Student: The target is a bacterial nucleotidyltransferase family protein.

Target sequence: METIHPDWKEFLRLLVEKNVEFLLVGGHAVAIHGYPRFTSDLDCFFGTAQENCEKLNQVLIEFGFGAIEIGKLKSKPQVFMLGREPFRIDLLNDIDGVEFDQAFFNSIFADFGGIQLRVISRDDLMRNKRASGRKKDLADLEELS

Starting minibinder sequence: MKERIITLFLPDIEYDPEDVKKEILKLIKKYGVKNVTEVKVYKKDGILIIEFYVKNGKIGDLEDFIRLIEEKYQKKLR

Predicted complex (target, then binder):
């Protein structure tokens, strides 16, 4: 377990406390599956059901960013980047090659910075990296295979 | 490829949204940023909001540029 930035820990704790359905994805998910790398962003893939977007907005208000119009949260594909130097929090309503409801069902639980949360499964992470197709994504895919 | 919207939220910004938009458009041209079709900048509840409309972009294609914008407008220390 590695120490994580306090802002990330606060945000993740709020997400869990408010029962927001989300998955940790991206570089931190690759690390959790056994392939550590430097990662400057916290990437959260969230479900766009009405009630979940309402819960996410409660977190955003408490975290100091205010609510996002529900229609925007549901309109795919979007990335909502919460700017906090030196690190950023990215909220994604869509990722390549993976549907949220299936990924959430397939997800695993892991401890991230002392917080128990859901992480994208290895197989779904591989599907995401394959579909994204950048050089770094294909390198990640090779490591995960 | 789909059009993607990337929205950057920067708290505690005192800048005028129209001035920020003009500067971002200049930076896009200066750094040769591709695939950005539109930029919208506005404020809500003290948060500066920058929307990038991106054509044929993949996630992370604008990562370096977004970081540049954050460094320019976000002054908080960690």

Tutor: All structures and binding effects discussed here are computed, not measured.

Student: What does I5Y+F9Q do to the starting binder?

Tutor: Its predicted effect is negative. Both positions lie on the binder's first strand, which pairs backbone to backbone with a target strand. Binder F9 rests against the target's hydrophobic F65, I68, F80 and L82. Of these, glutamine keeps only F65, while hydrogen bonding to the target's G66 backbone. Binder Y5 gains a hydrogen bond to target K72 but loses its backbone bond to P77. The new polar contacts probably cannot repay the lost packing, and the starting design remains the current lead.

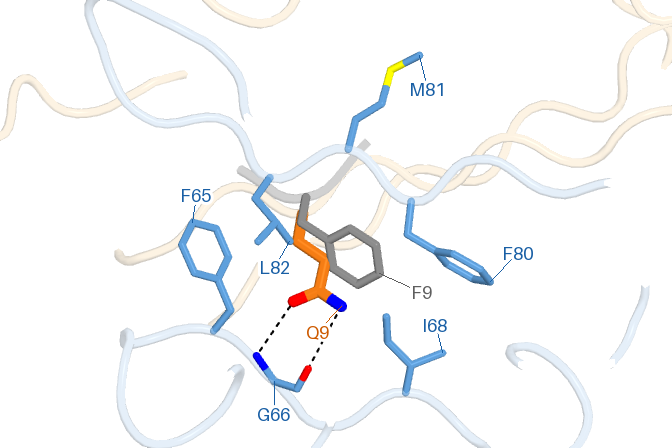
Binder F9Q, with the old side chain gray, the new one orange, and target F65, G66, I68, F80, M81 and L82 blue. Only one of the repeated predictions is pictured each time, with dashes for its possible hydrogen bonds; only those that persist from model to model count as bonds in the text.

Student: What about G60E+E70Q?

Tutor: The predicted effect is positive, making this the current lead. Both sit on the binder's second helix. E60 lies against target R134, which glycine hardly reaches. Binder Q70 replaces a salt bridge to target R88 with a hydrogen bond and packing, so a neutral amide can also engage that arginine. Either mutation could supply the gain.

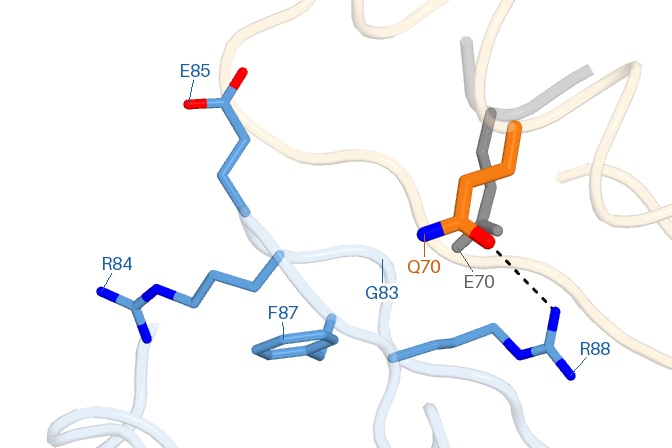
Binder E70Q beside target G83, R84, E85, F87 and R88.

Student: And adding F9L+Q74Y?

Tutor: This pair has a positive predicted effect, and both mutations carry forward. Unlike glutamine, leucine at binder position 9 keeps the whole hydrophobic patch of target F65, I68, F80 and L82. In the loop after the second helix, binder Y74 settles against target G83, R84 and F87, where glutamine only skimmed the surface. The broad ring may cover that target loop better, though its contribution is not isolated.

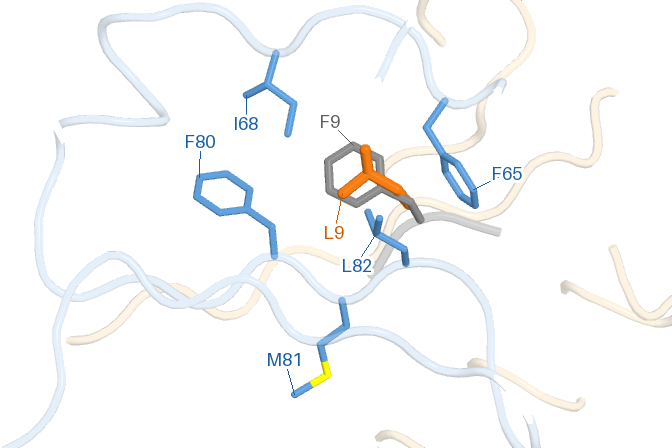
Binder F9L among target F65, I68, F80, M81 and L82.

Student: How does E60G+Y74N fare?

Tutor: It comes out negative in the prediction, so the current lead stands. Binder G60 gives up the packing against target R134, and the short, polar N74 only grazes target G83, R84 and E85. Reduced coverage is a plausible cause, even though binder R67 gains a salt bridge to target D41.

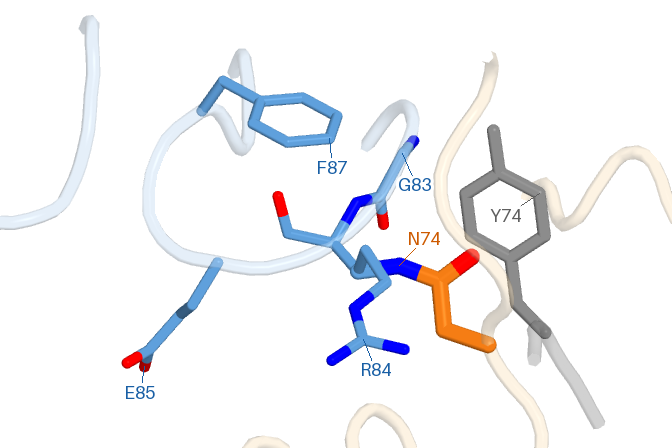
Binder Y74N with target G83, R84, E85 and F87.

Student: What happens with K2R+E60Y?

Tutor: The predicted effect is neutral, and neither mutation is kept. Binder R2, in the opening loop, reaches target P77, whereas lysine has no stable partner. Binder Y60 leaves target R134 to hydrogen bond with D43 and D90 and lean on M81. Extra contacts do not necessarily improve predicted binding.

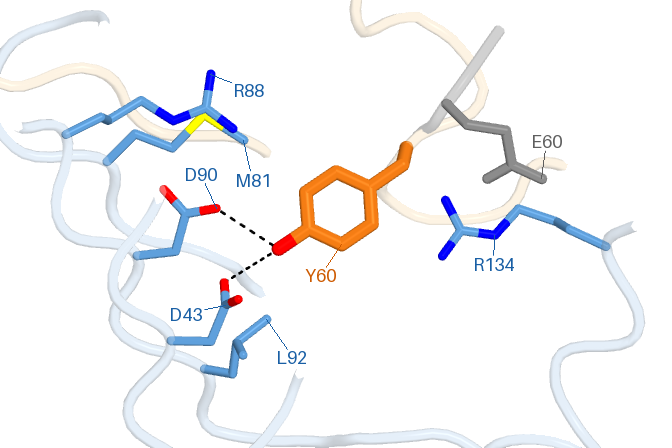
Binder E60Y with target D43, M81, R88, D90, L92 and R134.

Student: And I5M+E63F?

Tutor: Here the predicted effect is strongly negative. Binder M5 preserves isoleucine's backbone bonds to target P77 and V79 and its contact with Q78. On the second helix, binder F63 loses glutamate's salt bridge to target R88 and merely brushes R134. Exchanging a charge pair for a poorly packed ring looks costly, although methionine may also support the strand less well than a beta-branched residue.

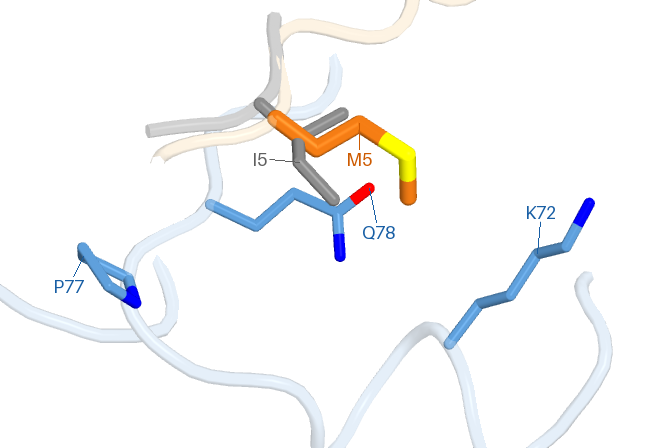
Binder I5M near target K72, P77 and Q78.

Student: What does I47R+Y74L give?

Tutor: A large negative effect is predicted. On the binder's third strand, R47 still touches target F65 and adds a hydrogen bond to the G64 backbone, but brings charge beside a hydrophobic patch. Binder L74 retains target G83 while losing R84 and F87. Either the charge or the reduced loop contact could be responsible.

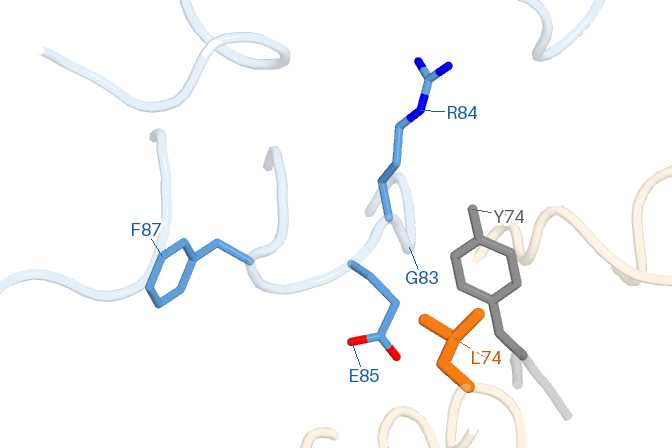
Binder Y74L beside target G83, R84, E85 and F87.

Student: And I47T+Y74Q, at the same positions?

Tutor: The prediction is essentially unchanged, so the current lead keeps I47 and Y74. Binder T47 trades packing on target F65 for a hydrogen bond to the G66 backbone. Binder Q74 contacts target G83 and hydrogen bonds with G83 and R84. Polar contacts apparently can compensate here, so tyrosine is not indispensable.

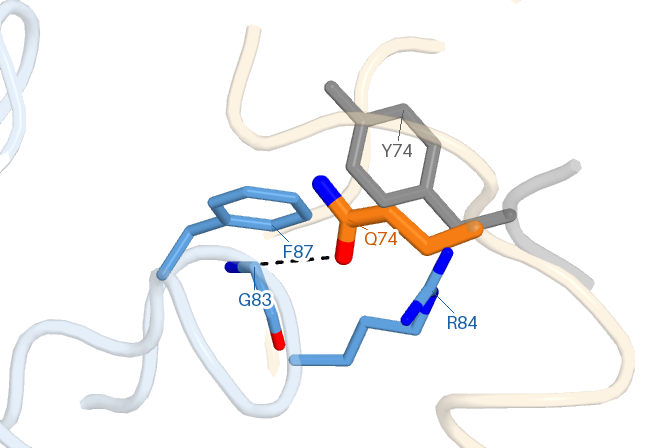
Binder Y74Q with target G83, R84 and F87.

Student: What comes of E3P+E71K?

Tutor: The predicted effect is positive, and this mutant becomes the current lead. Direct contacts explain little. Binder position 3 only grazes target P77 before and after, and K71 touches target R84 less than glutamate did. Elsewhere, binder R67 gains a salt bridge to target D41. Proline might stiffen the loop entering the first strand, but that is an inference.

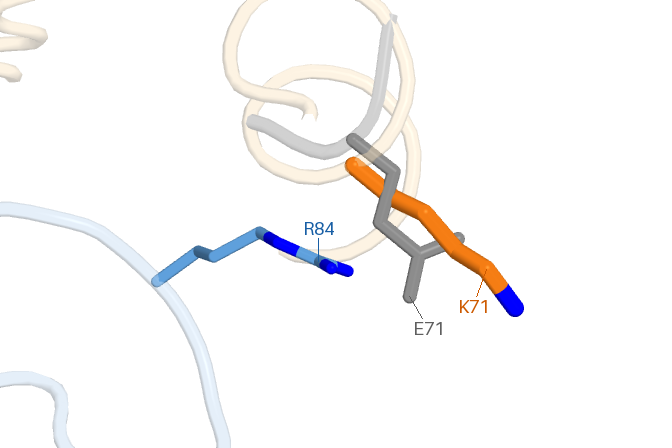
Binder E71K near target R84.

Student: How about P3E+L8E?

Tutor: That mutant's predicted effect is strongly negative. Binder E8 still lies against target M81, as leucine does, but now a carboxylate meets a hydrophobic side chain beside the paired strands. Stripping water from that charge is probably expensive. Binder position 3 remains marginal to the interface, though losing proline may contribute.

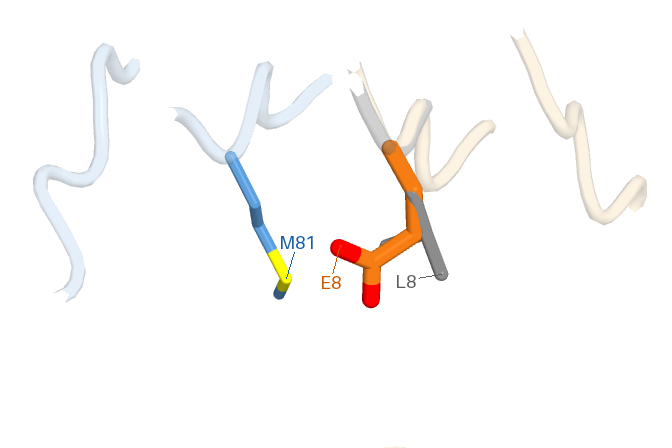
Binder L8E beside target M81.

Student: What about T7S+K75R?

Tutor: No appreciable effect is predicted, and neither is adopted. Binder S7 maintains threonine's backbone bonds to target V79 and M81 and its contact with F80, suggesting that the methyl group is dispensable. Binder loop position 75 has no lasting target contact with either side chain.

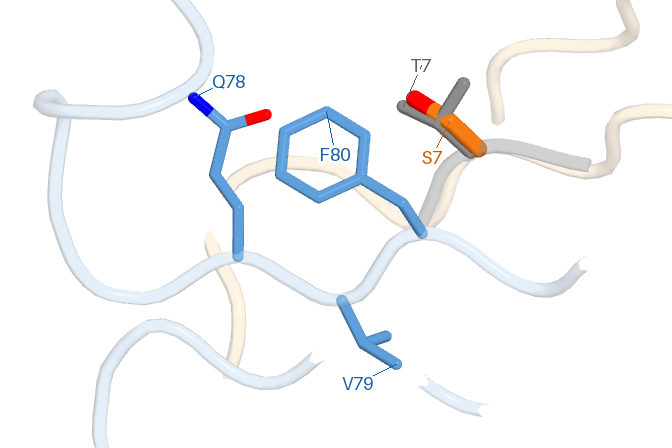
Binder T7S alongside target Q78, V79 and F80.

Student: And K2L+L77R?

Tutor: The computed effect is negative. Binder position 2 just shifts a glancing contact from target P77 to K76. Near the binder's other end, L77 rests on target F87, while arginine finds no steady partner. Losing that hydrophobic contact is the likelier explanation.

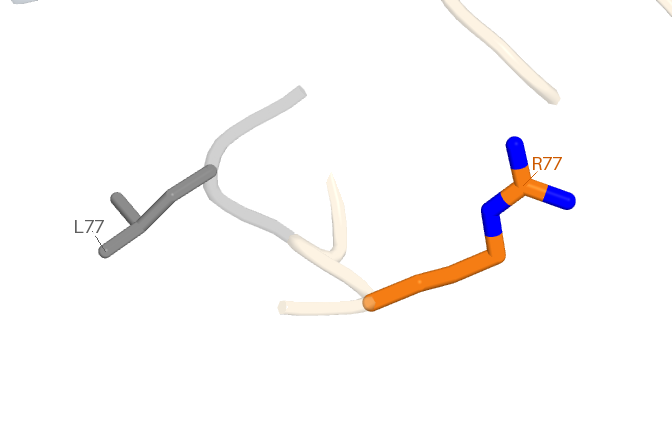
Binder L77R, with the old binder laid onto the new pose and no target residue close enough to draw.

Student: What does L9S+Q70D do?

Tutor: It has a large negative predicted effect. Binder S9 keeps the backbone bonds and touches target F65, but cannot reach I68 or L82, echoing the earlier glutamine. Binder D70 contacts target G83 in place of packing on R84 and hydrogen bonding to R88. Binder E63 also loses its salt bridge to that arginine. Both shortened side chains may therefore matter.

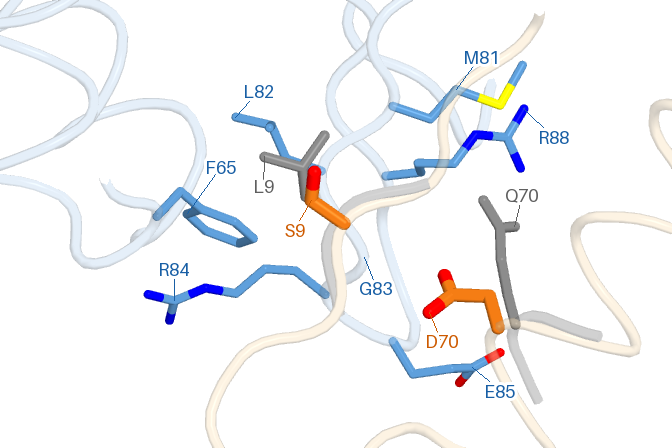
Binder L9S+Q70D with target F65, M81, L82, G83, R84, E85 and R88.

Student: How does P3M+K71W compare?

Tutor: Its effect is predicted to be strongly negative, which the mutated residues' contacts do not explain. Binder M3, like proline, hardly meets target P77, and W71 loses only a faint contact with target R84. A looser opening loop or an exposed tryptophan might be responsible. Elsewhere, binder I6 loses target V79, and binder R67 loses its salt bridge to target E85.

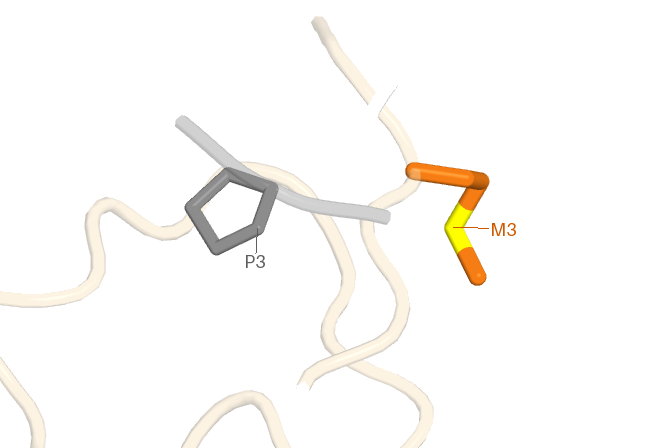
Binder P3M, with the old binder overlaid on the new pose and no target residue near enough to show.

Student: And P3F+R4L?

Tutor: The predicted effect is strongly negative. Binder R4 hydrogen bonds to target S75 and pairs with the P77 backbone. Leucine still lies against P77 but loses those bonds, while binder F3 finds little to touch. Together they may loosen the entry to the paired strand.

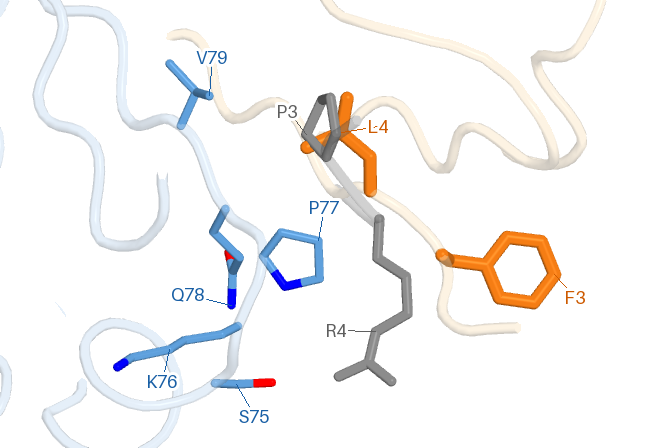
Binder P3F+R4L near target S75, K76, P77, Q78 and V79.

Student: What follows from P11D+K44I?

Tutor: The predicted effect is neutral, leaving the current lead in place. Binder D11, just past the first strand, loses proline's contact with target F65. On the second strand, binder I44 cannot make lysine's hydrogen bond to the target's A67 backbone. These contacts appear expendable.

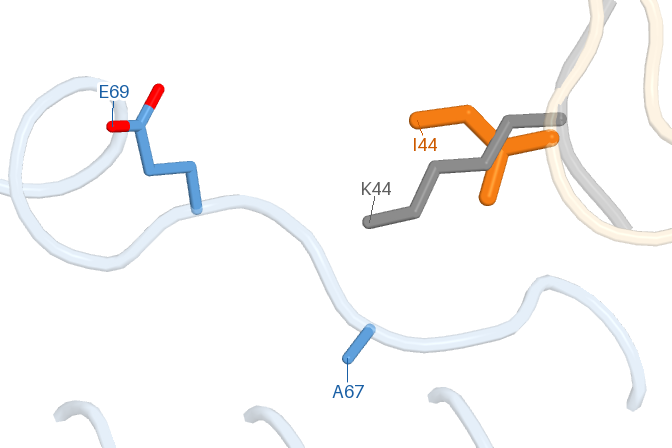
Binder K44I near target A67 and E69.

Student: What about T7F+I66E?

Tutor: The prediction shows a large negative effect. Binder F7 keeps its backbone bonds and target F80 contact, and spreads onto K72 and Q78. Binder E66, on the second helix, forms a salt bridge to target R88, but binder E63 loses its own. E66 also puts charge against target M81, where isoleucine offers a hydrophobic surface. That resembles L8E, although crowding by the new ring could matter too.

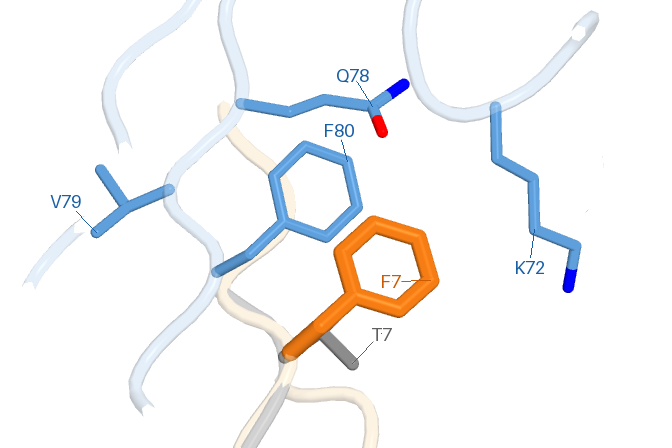
Binder T7F with target K72, Q78, V79 and F80.

Student: And E60G+R67K?

Tutor: Predicted binding stays about level, and neither is kept. Binder K67 retains the salt bridge to target E85, losing the one to D41 but also the close approach to positively charged R88. Binder G60 again gives up packing on target R134. That tolerance hints that positions 70 and 74 mattered more in the earlier pairs with G60E and E60G.

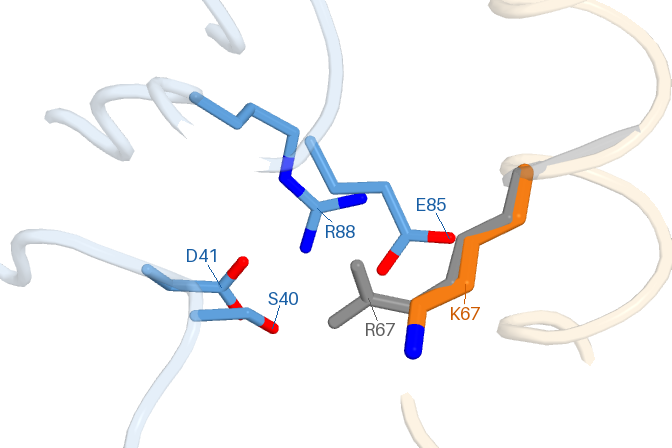
Binder R67K among target S40, D41, E85 and R88.

Student: Which design is best overall?

Tutor: The current lead, carrying E3P+F9L+G60E+E70Q+E71K+Q74Y. Their combined predicted effect is strongly positive relative to the start, and the interface is modelled with confidence.

Final sequence: MKPRIITLLLPDIEYDPEDVKKEILKLIKKYGVKNVTEVKVYKKDGILIIEFYVKNGKIEDLEDFIRLIQKKYYKKLR

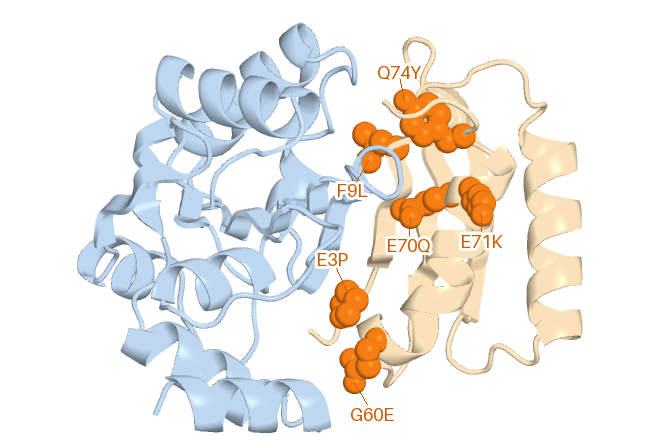
The whole final complex, with the target pale blue, the binder pale orange, and side chains that differ from the start as orange spheres.

Student: So what does this target want from a binder?

Tutor: The predictions favor a strand whose positions 5, 7 and 9 pair with the backbone of target V79, M81 and G83. Binder position 9 suits leucine or phenylalanine against target F65, I68 and L82, position 7 suits a small threonine or serine, and position 5 does best with isoleucine. Hydrophobic binder residues 6, 8 and 66 cover target M81, with binder P3 and R4 leading into the strand.

Along the helix and beyond, they favor binder E63 and Q70 facing target R88, a positive residue at 67 near target E85, tyrosine or a hydrogen-bonding glutamine at 74 against target G83 and R84, and leucine at 77 on target F87. Binder positions 11, 44, 60 and 75 look more forgiving.

Because the mutations come in pairs, each preference is an inference. The predictions disfavor charge against target M81 or F65, polar residues at binder position 9, bulky rings at 7 or 63, and losing the proline and hydrogen bonds that precede the strand.